The starting design is a 113-residue nanobody set against a copper-binding protein from Casimicrobium huifangae. Every binding verdict here, like every structure, comes from computation rather than experiment.

Target sequence: MKLKNISPLLLALLTAAALISNSHAADDAKVADKSGKAIVSHTAIGVVKKLDAKSGSVVLAHEPVKSIDWPSMTMAFKVKNPTLFDKLTEGKKIEFVFTQQGRDYVVEAVK

Starting nanobody: DVQLVESGGGLVQPGGSLRLSCAASESISSFDAMAWYRQGPGEQRELVAVIQDEITLYYADSVKGRFTISRDNAKNMVYLLMSNLRPEDTAVYYCNRIGEDPWGQGTQVTVSS

A model of the two together, with the target as the first chain:
Amino acid sequence: MKLKNISPLLLALLTAAALISNSHAADDAKVADKSGKAIVSHTAIGVVKKLDAKSGSVVLAHEPVKSIDWPSMTMAFKVKNPTLFDKLTEGKKIEFVFTQQGRDYVVEAVK
Amino acid sequence: DVQLVESGGGLVQPGGSLRLSCAASESISSFDAMAWYRQGPGEQRELVAVIQDEITLYYADSVKGRFTISRDNAKNMVYLLMSNLRPEDTAVYYCNRIGEDPWGQGTQVTVSS
Repeated sequence: MKLKNISPLLLALLTAAALISNSHAADDAKVADKSGKAIVSHTAIGVVKKLDAKSGSVVLAHEPVKSIDWPSMTMAFKVKNPTLFDKLTEGKKIEFVFTQQGRDYVVEAVK
Repeated sequence: DVQLVESGGGLVQPGGSLRLSCAASESISSFDAMAWYRQGPGEQRELVAVIQDEITLYYADSVKGRFTISRDNAKNMVYLLMSNLRPEDTAVYYCNRIGEDPWGQGTQVTVSS
């Protein structure tokens, strides 16, 4: 279970071809060998407080995100895929997937 | 990447105040969610406060009403004003973007009579 020095490995499955995966489409992890650093997806639940389609941002009042020890917060996320705007209705409680991409926290999917 | 340097810690009596500073090597974007964390002796690191742009997003229950996070985007600075300090606030305090590695050296705050 635990060989951990290598960063956050918690999945049993993974090795398929790479040790760490990245994803842009709310799918499971993908092989990401070239940087040695995986992009990790996190699933969260929150209420859409404000969508700003011009700036590509959404403010979400999200419940705690246990995978990264975040408490509940109301914070802005980026939305780079405009097809998600129709699913980000103000006032609605949603389940969403996000990743950290450099300086941005990016919503990748709305379930 | 952006380097963050904490300063302003020290020894202070219970009930005292300190202002911690976090200097960034590059501009801090309004989208950066900047955080103060602390780690006391033998404890796990704890999230203390979060700010995005000039809007405070979070305070830990243990510091609400006593600590104030703020930022000055023109100076690339994030601050933590700590008032009415208690021995339980003794820790090394770290500044970072929320959820980021690696960590800086931090700044030691010791609240002791």

Residues are numbered sequentially along each chain, not by an antibody scheme. The nanobody lies across several target strands and their adjoining loops. In CDR1, Phe31 rests on the target's Ser57, Ala76, Phe77 and Lys78, while Glu26 and the Ser27 backbone engage its Arg103. In CDR2, Val50, Leu57 and Tyr58 gather around the target's Met73, and framework Leu47 meets its Pro71. CDR3 reaches the target's Trp70, Gln100 and Tyr105, and places Arg97 close to the like-charged Arg103. Each mutant is compared with the incumbent, the best design so far.

If the binder is given Tyr58Met, it is predicted to bind the target worse. Tyr58 in CDR2 lies against the target's Pro71 and Met73, and with methionine the model finds no reliable pose. A flat aromatic ring suits a proline surface, and a flexible chain may be a poor substitute.

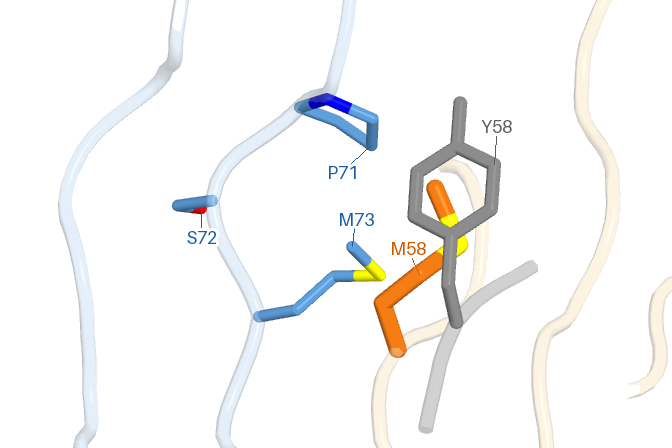
Tyr58Met near target Pro71 and Met73, with the old side chain in gray, the new one in orange and target residues in blue. Throughout, dashed lines are the polar contacts of just the one model drawn; some don't hold up in repeat predictions, and the text doesn't count them.

The Gln52Phe mutant, modelled with the target, is seemingly a weaker binder. Gln52 in CDR2 touches the target's Ala76 and hydrogen-bonds to its backbone. Phenylalanine is bulkier and cannot make that bond, which may be why the mutant has no dependable placement.

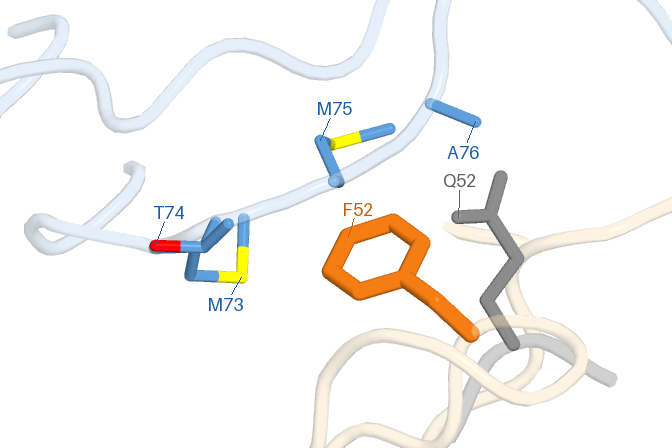
Gln52Phe, laid onto the earlier design's pose, beside target Thr74, Met75 and Ala76.

Set Gly99Arg against the incumbent, and the mutant is predicted to bind more weakly. Gly99 in CDR3 only grazes the target's Trp70, and arginine leaves the docking uncertain. There may be little room for a long side chain, or the loop may need glycine's backbone freedom.

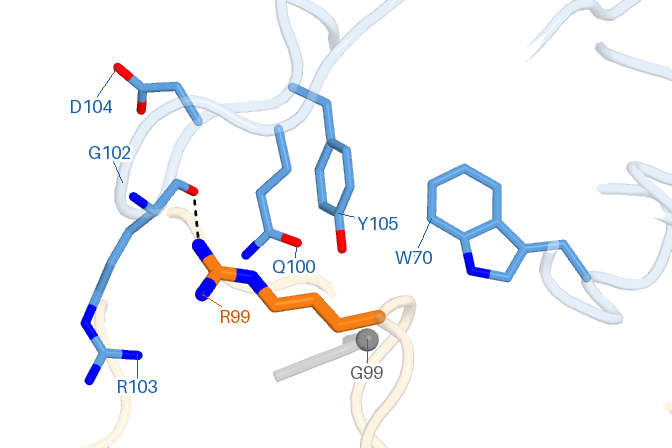
Gly99Arg among target Trp70, Gln100, Arg103 and Tyr105.

With Glu26Ile, the binder is expected to hold the target about as well as before. The CDR1 glutamate forms a salt bridge with the target's Arg103, which isoleucine hardly reaches. The binder's Phe31 also loses contact with target Ser57, but its Asp32 picks up a salt bridge to Arg103. One acid plausibly covers for the other. The starting design remains the incumbent.

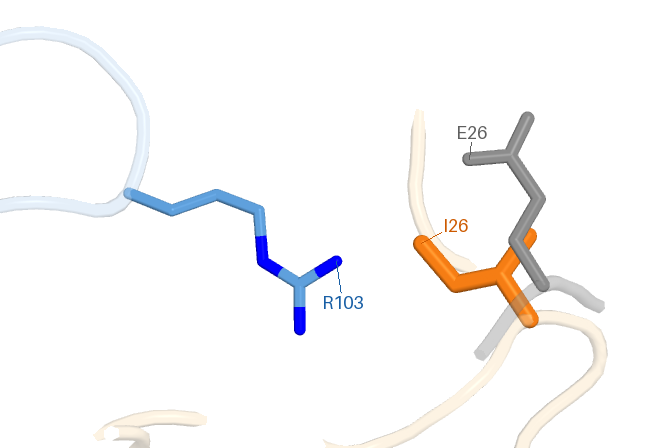
Glu26Ile beside target Arg103.

In the modelled complex, Ile98Tyr appears to be a weaker binder. Ile98 in CDR3 nestles against the target's Trp70 and Met73, and its backbone hydrogen-bonds to Tyr105. Tyrosine yields no trustworthy pose, perhaps because its long, rigid ring cannot fit where the compact branched chain does.

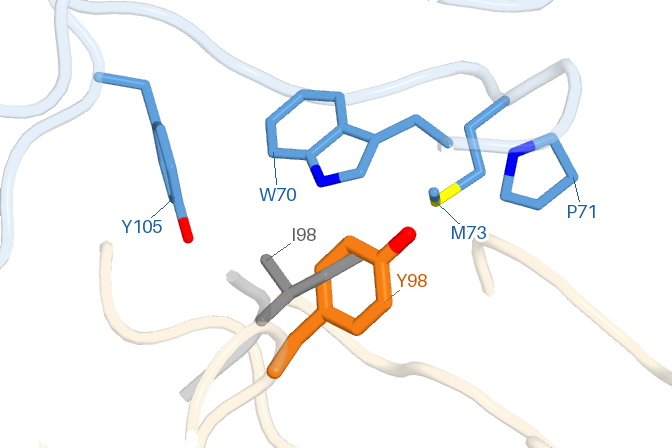
Ile98Tyr with target Trp70, Met73 and Tyr105.

Between Asp32Glu and the incumbent, the mutant is predicted to bind tighter. Asp32 in CDR1 scarcely touches the target's Arg103, whereas glutamate lies against it. The extra methylene keeps the negative charge and probably supplies the reach needed to meet the arginine. This mutant becomes the incumbent.

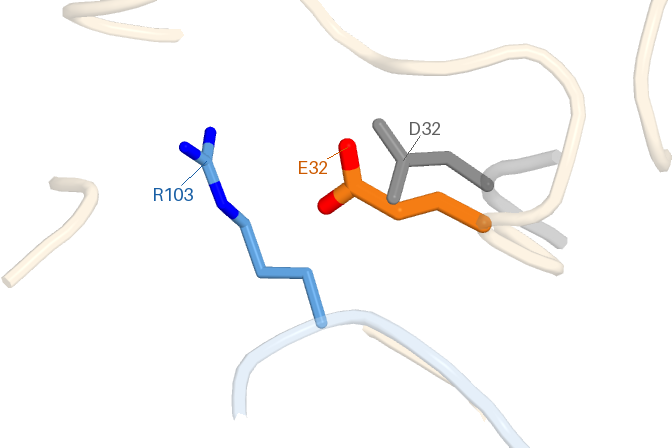
Asp32Glu beside target Arg103.

Given Gly99Glu, the binder is expected to bind far worse. In place of glycine's faint contact with the target's Trp70, glutamate presses on its Gln100, so an added contact need not be a gain. Side chains of both charges have now done poorly here, which suggests a constraint of space or backbone shape.

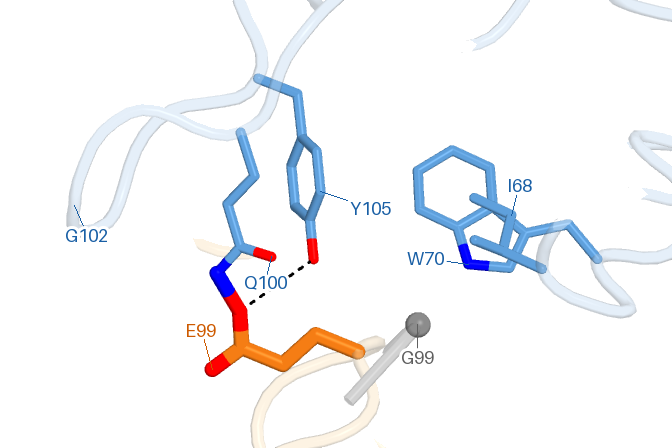
Gly99Glu among target Trp70, Gln100 and Tyr105.

The Phe31Tyr mutant is, as modelled, a weaker binder. The new CDR1 ring meets the same target residues, Ser57, Ala76, Phe77 and Lys78, but the pose shifts. The contacts alone do not explain the loss, though the added hydroxyl may be hard to accommodate without moving the binder.

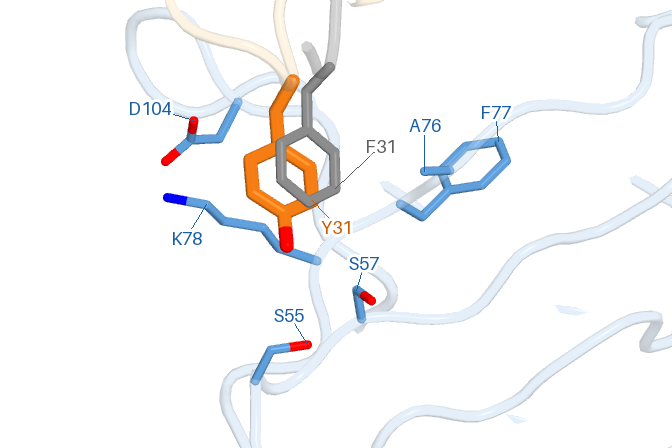
Phe31Tyr against target Ser57, Ala76, Phe77 and Lys78.

Compare Glu32Asn with the incumbent, and the predicted binding is far weaker. Glutamate lies against the target's Arg103, while asparagine gives no convincing pose. The swap removes both length and charge. Since the similarly short aspartate does support a pose, the charge probably matters in its own right.

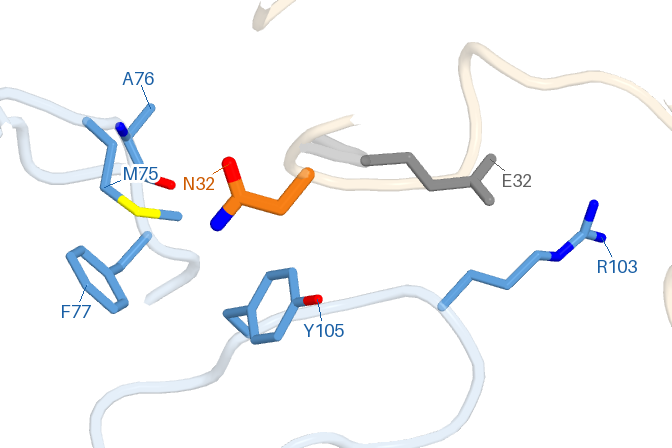
Glu32Asn, laid onto the earlier design's pose, near target Arg103 and Tyr105.

If the binder receives Ala33Leu, it is predicted to bind better. Alanine in CDR1 just brushes the target's Met75 and Tyr105, whereas leucine packs against both and against Trp70, apparently filling a hydrophobic hollow. The binder's Glu32 also gains a salt bridge to Arg103. Its Ile98 gives up the contact with Met73 and the backbone bond to Tyr105, a price evidently worth paying. Leu33 joins Glu32 in the incumbent.

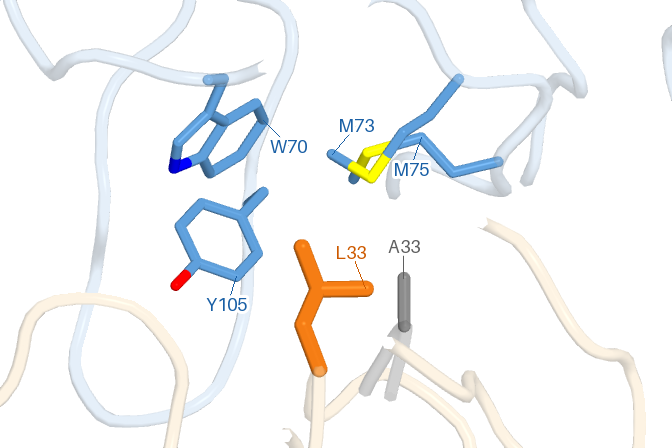
Ala33Leu among target Trp70, Met73, Met75 and Tyr105.

Modelled on the target, Val50Leu seems a much weaker binder. Both residues at this CDR2 position touch the target's Met73, so the contacts leave the drop unexplained. Leucine is longer and branches farther from the backbone, and it may crowd a spot that valine already fills.

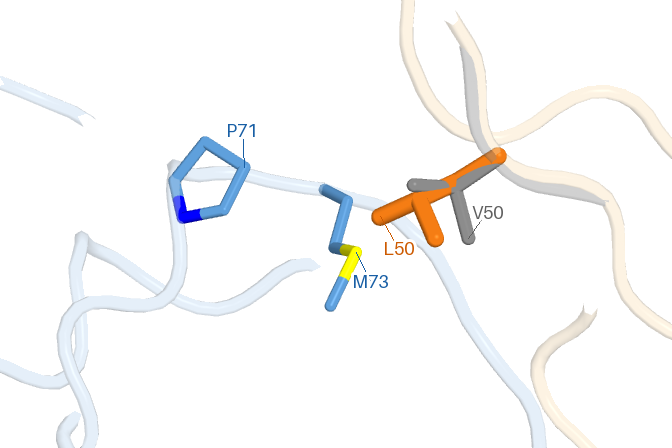
Val50Leu near target Pro71 and Met73, with the old binder laid onto the new pose.

Against the incumbent, Leu33Tyr is expected to bind far more weakly. Leucine's fit among the target's Trp70, Met75 and Tyr105 gives way to a complex the model cannot place with confidence. The hollow seems to have a size limit, with room for leucine but not for a ring tipped with a hydroxyl.

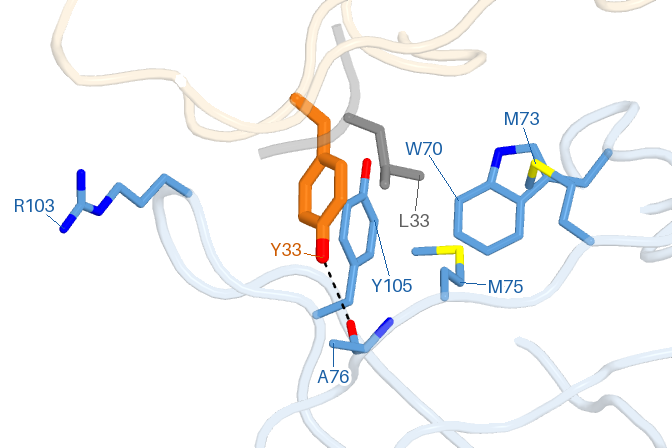
Leu33Tyr among target Trp70, Met75 and Tyr105.

A binder carrying Tyr58Leu is predicted to bind far worse. Leucine keeps the contact with the target's Pro71 but loses Met73, and the binder moves. Its Val50 also leaves Met73, and its Glu32 loses the salt bridge to Arg103, although the Ser27 backbone bond to that arginine, absent in the incumbent, returns. As with methionine, hydrophobicity alone appears unable to replace the ring.

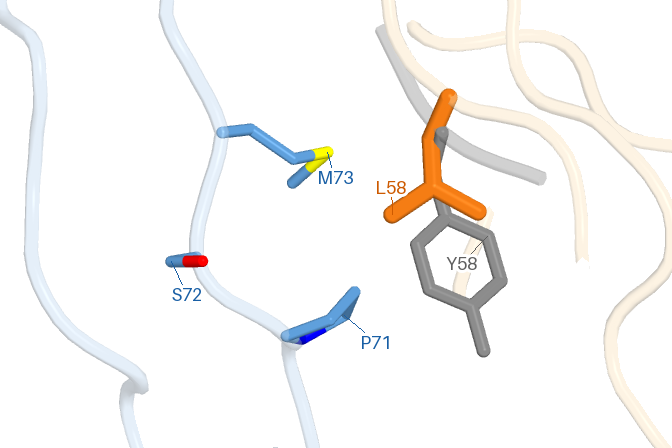
Tyr58Leu beside target Pro71, Ser72 and Met73.

The Leu57Phe mutant looks, in the modelled complex, like a much weaker binder. Leu57 in CDR2 sits on the target's Met73 and Met75, and with phenylalanine no settled pose emerges. Methionines often pack well with aromatic rings, so the trouble is more likely size or shape than chemistry.

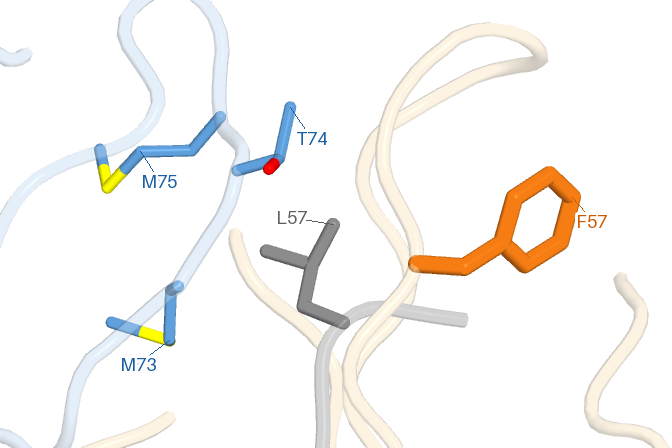
Leu57Phe beside target Met73, Thr74 and Met75.

Weigh Thr56Pro against the incumbent, and the mutant is computed to bind tighter. Neither residue at this CDR2 position makes steady contact with the target, and the one contact gained is the binder's Ser27 backbone bond to Arg103, over in CDR1. The effect is presumably indirect: proline restricts the backbone and may steady the stretch carrying Leu57 and Tyr58. Pro56 is carried forward with Glu32 and Leu33.

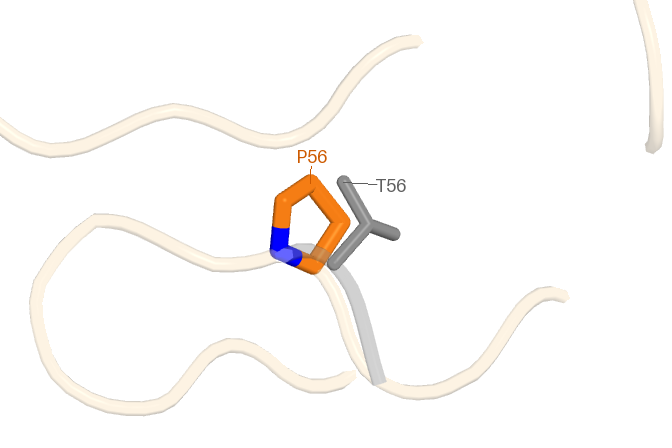
Thr56Pro, with no target residue close enough to be drawn.

If the incumbent is given Leu33Ala, it is expected to bind far worse. This reversal loses the target's Trp70 and leaves only glancing contact with Met75 and Tyr105. The binder's Ile98 recovers Met73 and its backbone bond to Tyr105, and packs against that tyrosine too, yet this does not compensate. The result supports the idea that leucine fills a space that alanine leaves empty.

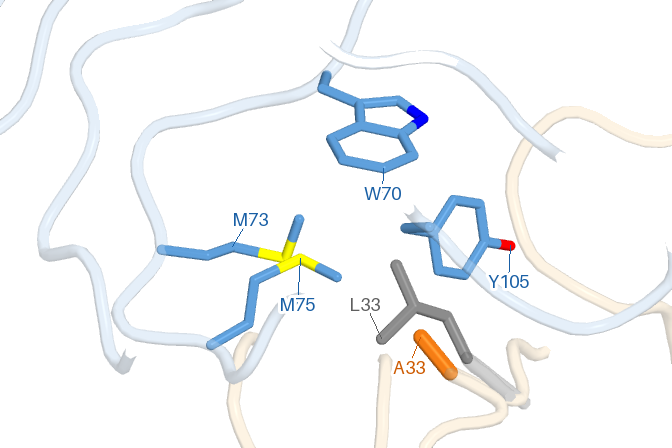
Leu33Ala among target Trp70, Met75 and Tyr105.

The modelled Tyr58Lys mutant is seemingly a far weaker binder. Lysine still touches the target's Pro71 and hydrogen-bonds to the Ser72 backbone, but it loses Met73 and the pose shifts. In CDR1, Glu26 and Ser27 release the target's Arg103, and Phe31 leaves Ser57. Ser29 takes up a backbone bond to Arg103, while Glu32 meets the target's Tyr105 and comes near the like-charged Asp104. The tyrosine at binder position 58 thus seems to help orient the whole nanobody.

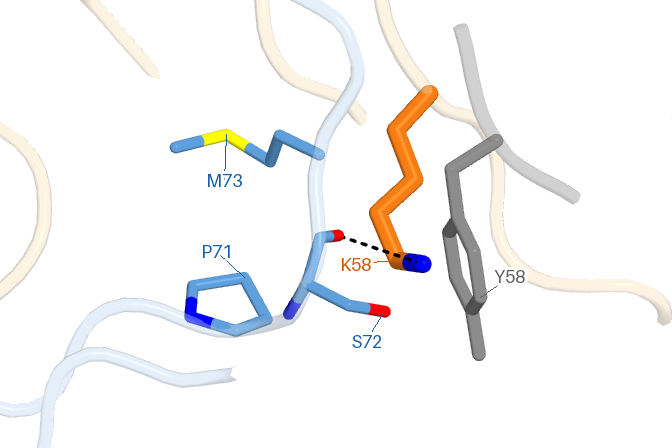
Tyr58Lys beside target Pro71, Ser72 and Met73.

The best design overall carries Asp32Glu, Ala33Leu and Thr56Pro. It is predicted to bind far better than the starting design, and its interface is modelled with confidence.

Final nanobody: DVQLVESGGGLVQPGGSLRLSCAASESISSFELMAWYRQGPGEQRELVAVIQDEIPLYYADSVKGRFTISRDNAKNMVYLLMSNLRPEDTAVYYCNRIGEDPWGQGTQVTVSS

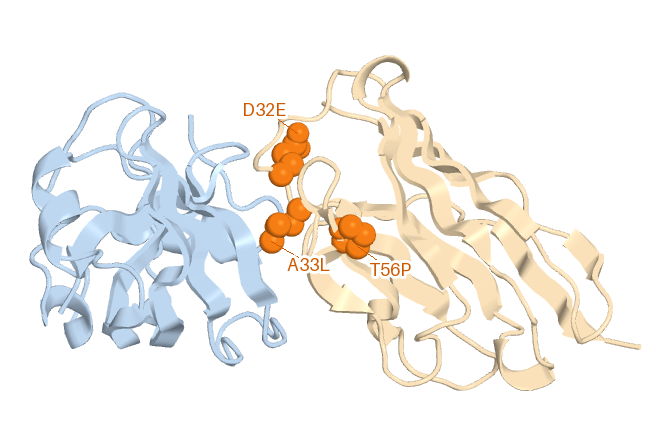
The whole final complex, with the target in pale blue, the binder in pale orange and the side chains that differ from the start as orange spheres.

For this target, the predictions favor close, well-sized packing over the surface formed by its Trp70, Pro71, Met73, Met75 and Tyr105. On the binder, that means a medium aliphatic residue, leucine, at 33, along with Val50, Leu57 and Ile98, and the ring of Tyr58 spanning the target's Pro71 and Met73. Around the target's Ala76, they favor the binder's plain Phe31 ring and the hydrogen-bonding amide of Gln52.

In the models, the target's Arg103 is best met by an acid with enough reach. Glutamate is preferred at binder position 32, although the final model shows it packing against the arginine while Glu26 supplies the salt bridge. Glu26 itself seems replaceable when another acid can step in. Glycine is favored at 99 and proline at 56, probably for reasons of space and loop shape.

The predictions argue against aromatic rings at binder positions 33, 52, 57 and 98, extra length at 50, a hydroxyl on the ring at 31, a short neutral residue at 32 and long charged side chains at 99. They also disfavor shrinking Leu33 or trading Tyr58 for a nonaromatic chain. Added bulk appears to help where a gap exists, and only up to the size of that gap.